The target is cystatin-B, a cysteine protease inhibitor, from a fish of the Percomorphaceae.

Target sequence: MPNQTHRCCGGTSEVKPADQKIQDIADSVKSQVEEKAGKKYCKFLVKSYKSQVVAGTNFFMKVSVSLKEDHIHVRVFQGLPHTGGALEVHGLQESKSHHDPIEYF

Starting antibody Fv: VH: EVQLQQSGAELVKPGASVKLSCTASGFSIRVHQIHWVKQRPEQGLEWIGRIDLSEDYLKYDPKFQGKATITADTSSNAAYLQLSSLTSEDTAVYFCARIDTRSAYWGQGTLVTVSS VL: DIVLTQSPASLAVSLGQRATISCRASESVYYRGKNLLHWYQQKPGQPPKLLIYRASNLESGIPTRFSGSGSRTDFTLTINPVEADDVATYYCQQLKSALFAFGGGTKLEIK

Folding the sequences together gives this model.
Amino acid sequence: MPNQTHRCCGGTSEVKPADQKIQDIADSVKSQVEEKAGKKYCKFLVKSYKSQVVAGTNFFMKVSVSLKEDHIHVRVFQGLPHTGGALEVHGLQESKSHHDPIEYF
Amino acid sequence: EVQLQQSGAELVKPGASVKLSCTASGFSIRVHQIHWVKQRPEQGLEWIGRIDLSEDYLKYDPKFQGKATITADTSSNAAYLQLSSLTSEDTAVYFCARIDTRSAYWGQGTLVTVSS
Amino acid sequence: DIVLTQSPASLAVSLGQRATISCRASESVYYRGKNLLHWYQQKPGQPPKLLIYRASNLESGIPTRFSGSGSRTDFTLTINPVEADDVATYYCQQLKSALFAFGGGTKLEIK
Repeated sequence: MPNQTHRCCGGTSEVKPADQKIQDIADSVKSQVEEKAGKKYCKFLVKSYKSQVVAGTNFFMKVSVSLKEDHIHVRVFQGLPHTGGALEVHGLQESKSHHDPIEYF
Repeated sequence: EVQLQQSGAELVKPGASVKLSCTASGFSIRVHQIHWVKQRPEQGLEWIGRIDLSEDYLKYDPKFQGKATITADTSSNAAYLQLSSLTSEDTAVYFCARIDTRSAYWGQGTLVTVSS
Repeated sequence: DIVLTQSPASLAVSLGQRATISCRASESVYYRGKNLLHWYQQKPGQPPKLLIYRASNLESGIPTRFSGSGSRTDFTLTINPVEADDVATYYCQQLKSALFAFGGGTKLEIK
């Protein structure tokens, strides 16, 4: 179970700027997201994210998906390493802007 | 497209060591595990071990402790399998694979032949 | 850790008939609502090919005549109808334990 000292709603971390690891995660699940959304994205750049420890880790990512700065929020679960560390898209919120805060979903 | 490209066949002498490579394209080994699997001629699949760079996690089947060493390099996006103190029992095809609970992608395999 | 026992070790099936391959695990491979067991097909000179992931999910591009069933410790791969292209060795793999293990394989032949 999560044990975090500094959380916002639902036991998530503070918002963090994107790093290479989170971008690699986004890139590896891009096709799962596109399948769920029913569309292809020409841009798939993570702007920021929150994390949550849950027998594995949930990543709640703010992703820029167009040159017009359309955004989506994506929840990706990463499993524990001993089970293979699979990356699974567990949620998607479309029609976001860069101003929309990352919330639990 | 996810691909794993393995190094070419090796012919080596008993007692030597060999290092096999597995280069990933279409994904980053920084966030996916790479597994190694042995298959002797006419035999089944034997899991050797795995490397997970994101969690600094490395696991071997006890049968391969001391025989196999798995490493990886994010700059080349490649994983490696080193086999030491080779014997005829090490003659096999060695596969690298990206395996998790949703998917499995395999390299083409590398034949290692140990002969005197 | 978790041992997988496949049966039979080999079978011969007539074209158009049903083939049934069993994989039994020494302990449950159930984890967080899912059975962590894969099925592979391997033809000589080729790497294994994923057919079924998590016991019952058909991999993209695999014909619907392949199906997987079972849970926890007892799993079945069914090929119906069997076609000539299905001559291969089939392996199950568990992903529940820290040591990923394969079954011993089942060789399918026509006749």

The site spans a helix face (Q20, K21, D24, I25, S28), the A55–T57 segment, and the G79–A86 loop with its flanking strand residues Q78, L87 and E88. Target residues have no prefix, while H: and L: mark the antibody's heavy and light chains, each numbered sequentially. All structures and outcomes here are computed predictions, not measurements. Each step edits the parent sequence, the best design up to that point.

## Step 1: H:R102Y, L:A98S

H:R102 rests against E88, and L:A98 only grazes H82. With tyrosine and serine in their places, the variant scores below the parent sequence. It has no reliable pose, so the contacts do not explain the decline.

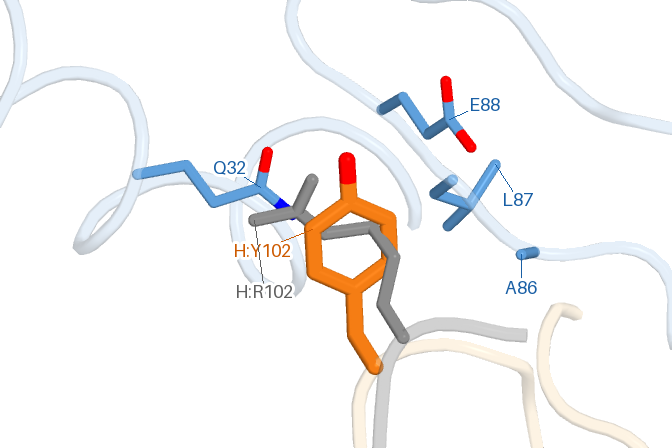
H:R102Y is shown near Q32 and A86–E88, with the old side chain gray, the new one orange and target residues blue. In every panel, a dashed line is a polar contact in that particular model; the text follows the consensus of the predictions, so the two can differ.

## Step 2: H:R50L, H:Y57R, L:R32S

H:R50 hydrogen-bonds to the backbone of P81 and H82, and H:Y57 lies against both. L:R32 bonds to the A55 backbone and touches F77. Predicted affinity falls, and the binding mode is uncertain. Lost backbone bonds are a plausible cause, since a leucine side chain cannot donate any.

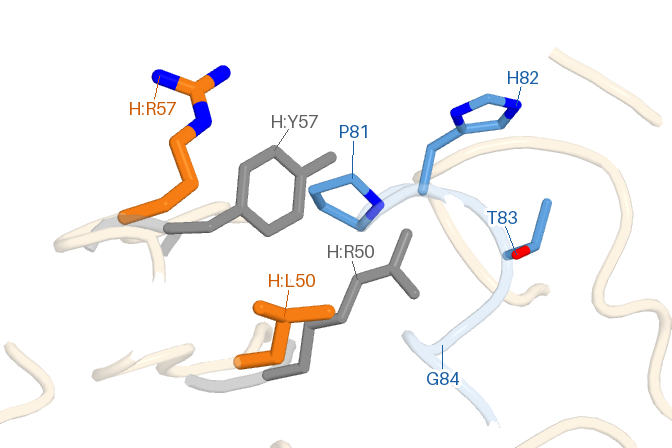
H:R50L and H:Y57R are shown beside P81–G84.

## Step 3: H:Q33I

Isoleucine replaces a CDR-H1 glutamine that hydrogen-bonds to the P81 backbone and contacts G84. The calculation disfavors this single edit and yields no dependable pose. The loop backbone probably needs a polar partner here.

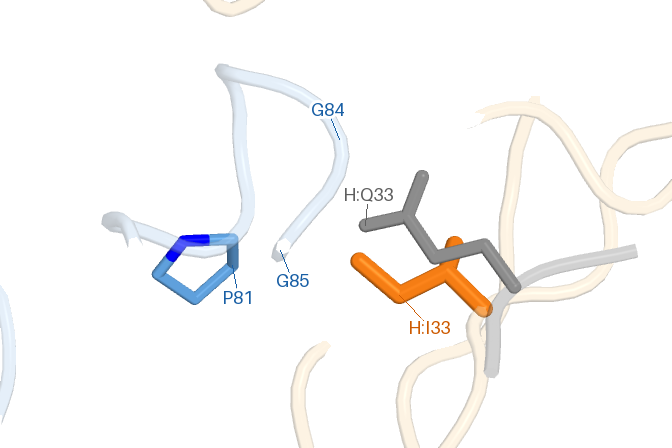
H:Q33I is shown with P81, G84 and G85.

## Step 4: H:R50K, L:R32F

Lysine replaces the arginine bonded to P81 and H82, and phenylalanine the one bonded to A55. The pair scores below the parent sequence, with no clear placement. Lysine keeps the charge but may not bridge two backbone carbonyls as arginine can, although the light-chain edit could also be responsible.

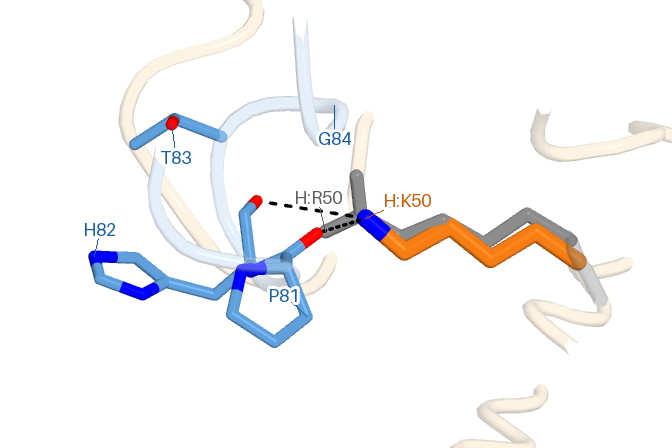
H:R50K appears next to P81–G84.

## Step 5: H:R30W, H:R50W, H:Y57M

H:R30 forms a salt bridge with D24 and lies along Q20 and K21, while H:R50 and H:Y57 meet P81 and H82. The combination is expected to reduce affinity. New contacts cannot be assigned, but removing both arginines may loosen the hold on helix and loop together.

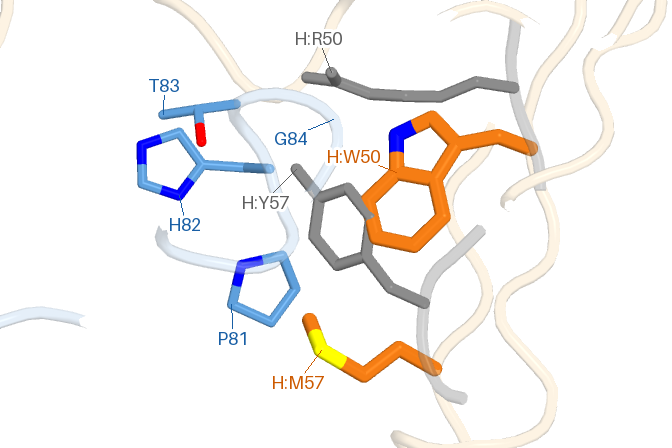
H:R50W and H:Y57M are drawn with P81–G84.

## Step 6: L:L95E, L:F100L

In CDR-L3, L:L95 brushes H82 and T83, and L:F100 sits against T83. Predicted affinity falls, and the pose is unresolved. A partly buried carboxylate, the loss of an aromatic face, or both could account for this.

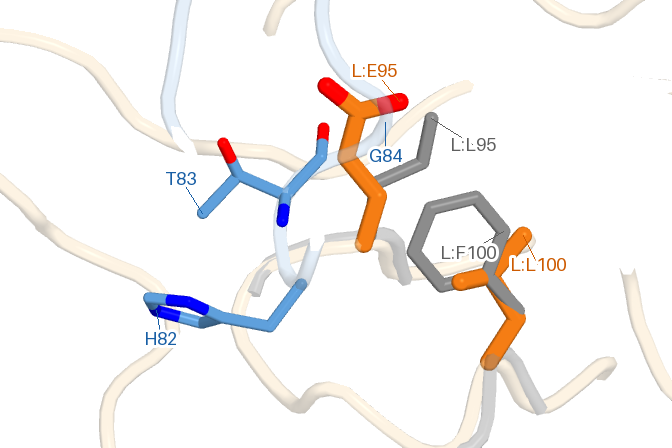
L:F100L and L:L95E are overlaid on the earlier design's pose, near H82, T83 and G84.

## Step 7: H:Q33L

The glutamine that meets P81 and G84 now becomes leucine. This edit is disfavored by the calculation, and the variant cannot be placed reliably. Two differently branched aliphatic residues have each done worse alone, which suggests that the amide's hydrogen bond matters.

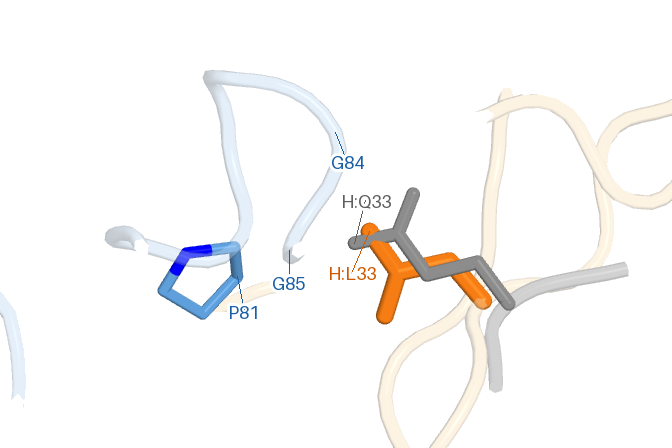
H:Q33L is shown with P81, G84 and G85.

## Step 8: H:E55W

Tryptophan replaces a CDR-H2 glutamate that touches only P81. Predicted affinity rises, and the variant becomes the parent sequence.

H:W55 contacts G56, Q78, G79, L80 and P81 and hydrogen-bonds to the G79 backbone. Elsewhere, H:S54 gains a hydrogen bond to K21, and H:T101 meets T83. The indole likely suits this surface because it is broad enough to span two target segments and also carries an NH donor.

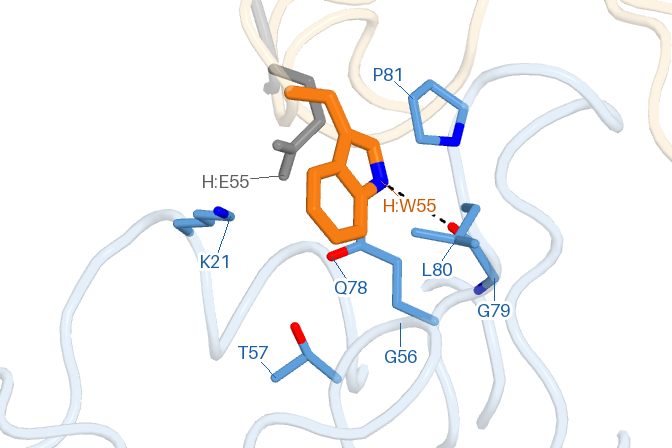
H:E55W is shown among K21, G56, T57 and Q78–P81.

## Step 9: H:V31W, H:I99H, L:F100Y

H:V31 fits against D24, I25 and L87, H:I99 skims G84, and L:F100 contacts T83. The variant scores far below the parent sequence and has no trustworthy pose. Tryptophan may be too bulky for the space between helix and strand, though its effect is not isolated.

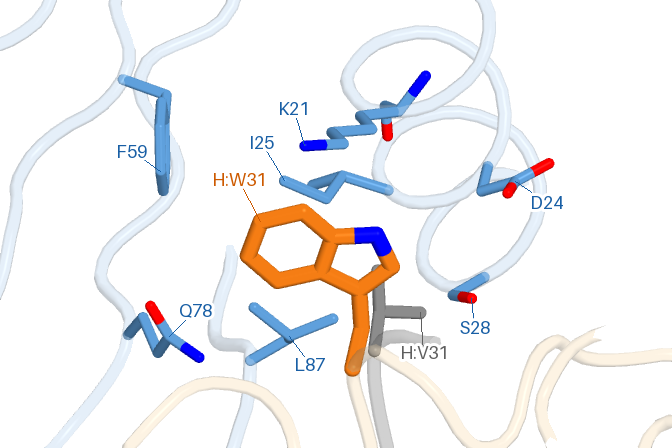
H:V31W is drawn with K21, D24, I25, S28, F59, Q78 and L87.

## Step 10: H:W55I, H:R102L

Aliphatic residues replace the tryptophan covering G56 and Q78–P81 and the arginine beside E88. Predicted affinity falls sharply.

H:I55 reaches only P81, while H:L102 contacts A86 and E88. H:S54 loses its hydrogen bonds to K21 and Q78, and H:Y57 leaves H82. The losses cluster in CDR-H2, pointing to the missing indole as the likelier cause.

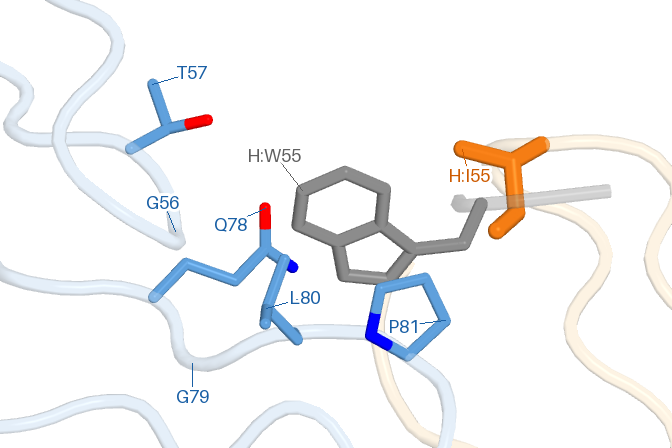
H:W55I appears with G56, T57 and Q78–P81.

## Step 11: H:S28R

H:S28 touches D24 on the helix and hydrogen-bonds to it. With arginine here, predicted affinity is essentially unchanged, and the edit is not kept. H:R28 still touches D24 but lacks the hydrogen bond, a loss that charge attraction may offset.

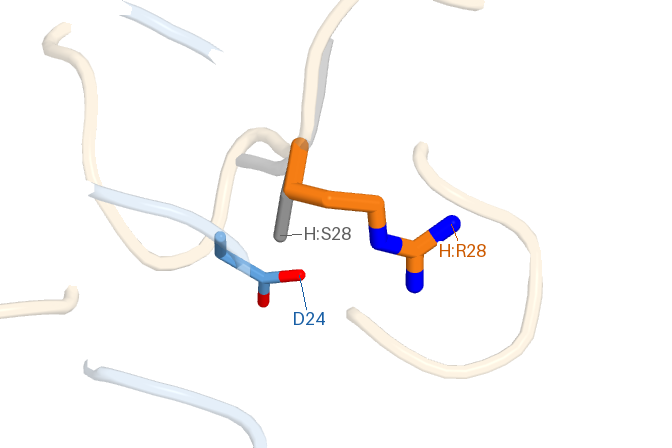
H:S28R is shown beside D24.

## Step 12: H:V31F, H:W55E, L:R32Y

H:V31 contacts D24, I25 and L87, H:W55 covers G56 and Q78–P81, and L:R32 now only grazes A55. The calculation strongly disfavors these edits and settles on no clear pose. Restoring glutamate presumably gives up the gain of step 8, and phenylalanine may crowd the helix.

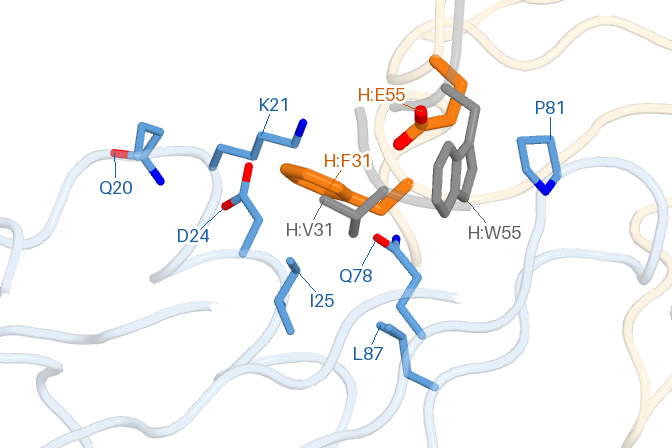
H:W55E and H:V31F are drawn with Q20, K21, D24, I25, Q78, P81 and L87.

## Step 13: H:R102W, L:F100W

Tryptophans replace the arginine against E88 and the phenylalanine against T83. The pair is expected to enhance affinity, and both edits enter the parent sequence.

H:W102 keeps the E88 contact and adds a hydrogen bond to it. L:W100 lies across T83 and G84 and bonds to the H82 backbone, although H:Y57 loses its H82 contact. Each indole appears to combine packing with hydrogen-bond donation, but their contributions cannot be separated.

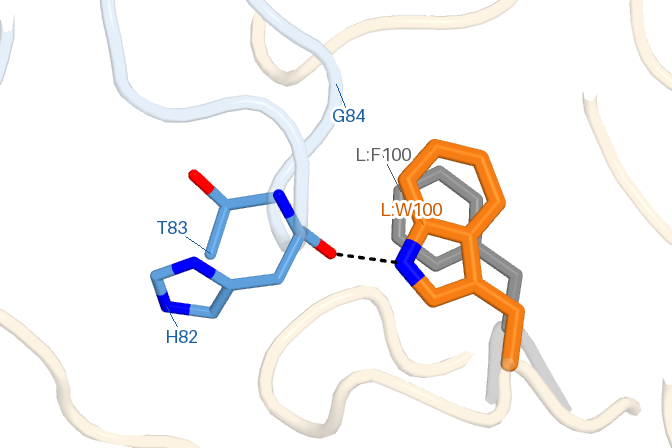
L:F100W is shown with H82, T83 and G84.

## Step 14: H:S28R, H:I29V, H:S103N

H:S28 hydrogen-bonds to D24, whereas H:I29 and H:S103 make no consistent target contact. The variant scores above the parent sequence, and all three edits are carried forward.

H:R28 rests against D24, and the other two positions still lack a stable contact, so the interface does not explain the gain. Because H:S28R alone is neutral in step 11, an indirect effect on the antibody's loop shapes is possible.

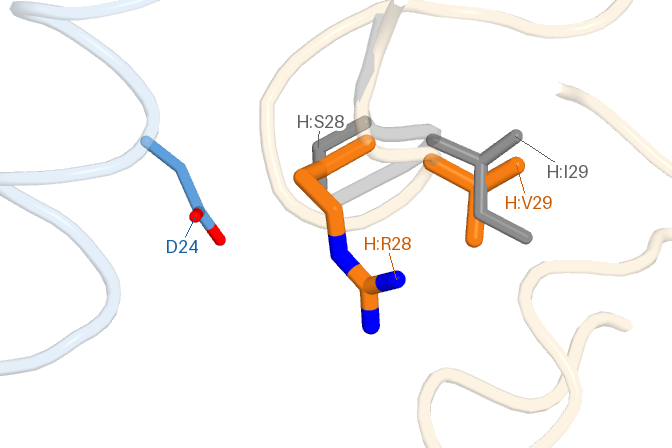
H:S28R and H:I29V are drawn with D24.

## Step 15: L:K34F

Phenylalanine replaces a CDR-L1 lysine that forms a salt bridge with E88. The variant scores about level with the parent sequence, which is retained. L:F34 makes no lasting target contact, suggesting that the salt bridge adds little, perhaps because H:W102 also engages E88.

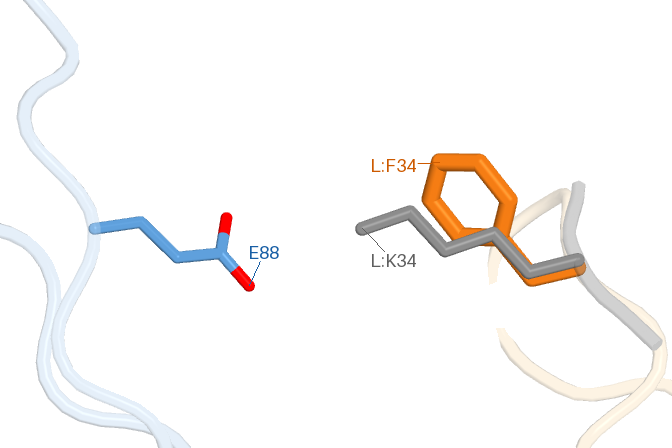
L:K34F is shown with E88.

## Step 16: H:D52W, H:S54L, L:R32F

H:D52 brushes P81, H:S54 hydrogen-bonds to K21 and Q78, and L:R32 bonds to the A55 backbone. Predicted affinity falls, and the edits are dropped.

H:W52 contacts Q78, P81 and G85, while H:L54 and L:F32 touch K21 and A55, respectively, without hydrogen bonds. H:W55 gains a bond to Q78 but leaves G56, H:R30 leaves Q20, and H:R50 loses its H82 backbone bond. The added packing apparently does not repay the lost polar contacts.

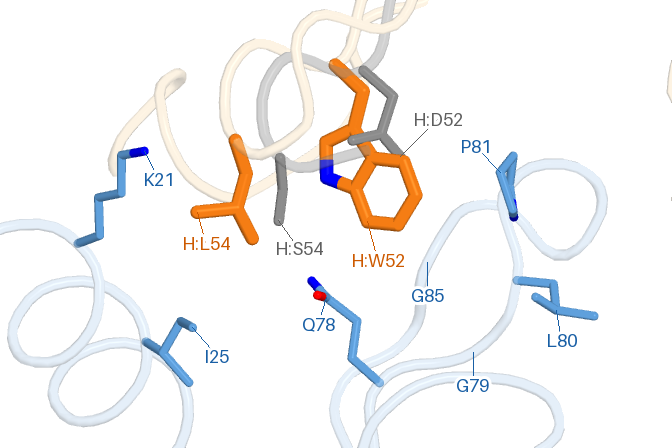
H:D52W and H:S54L appear among K21, I25, Q78–P81 and G85.

## The resulting design

The best design is that of step 14, which scores far above the start and has a confidently predicted interface. It carries H:S28R, H:I29V, H:E55W, H:R102W, H:S103N and L:F100W.

Final sequence: VH: EVQLQQSGAELVKPGASVKLSCTASGFRVRVHQIHWVKQRPEQGLEWIGRIDLSWDYLKYDPKFQGKATITADTSSNAAYLQLSSLTSEDTAVYFCARIDTWNAYWGQGTLVTVSS VL: DIVLTQSPASLAVSLGQRATISCRASESVYYRGKNLLHWYQQKPGQPPKLLIYRASNLESGIPTRFSGSGSRTDFTLTINPVEADDVATYYCQQLKSALWAFGGGTKLEIK

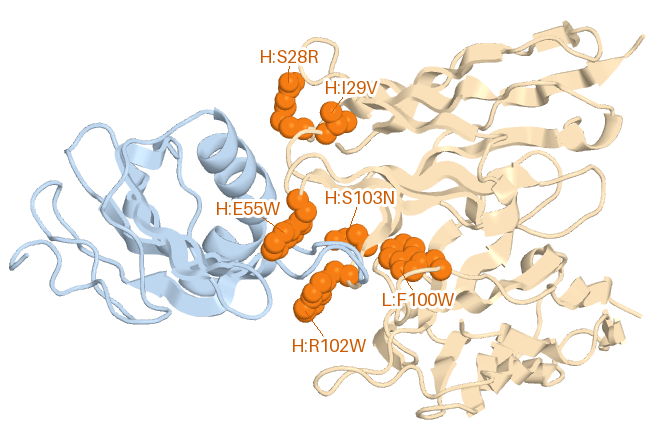
The final complex is shown with the target pale blue, the antibody pale orange and side chains that differ from the start as orange spheres.

The predictions favor a binder that both covers the G79–A86 loop and hydrogen-bonds to its backbone. H:W55 is the clearest case, while L:W100 on the loop and H:W102 at E88 are supported as a pair. Polar donors are favored at H:Q33 and, on evidence from combined edits only, at H:R50. On the helix, the favored arrangement has H:R30 paired with D24, a compact H:V31, and hydrogen bonds from H:S54 to K21 and from the untested H:H32 to target S28.

The predictions disfavor isoleucine or leucine at H:Q33. They also disfavor combinations that remove H:W55, put a large aromatic at H:V31, or give up the hydrogen-bonding side chains of H:R50, H:S54 and L:R32.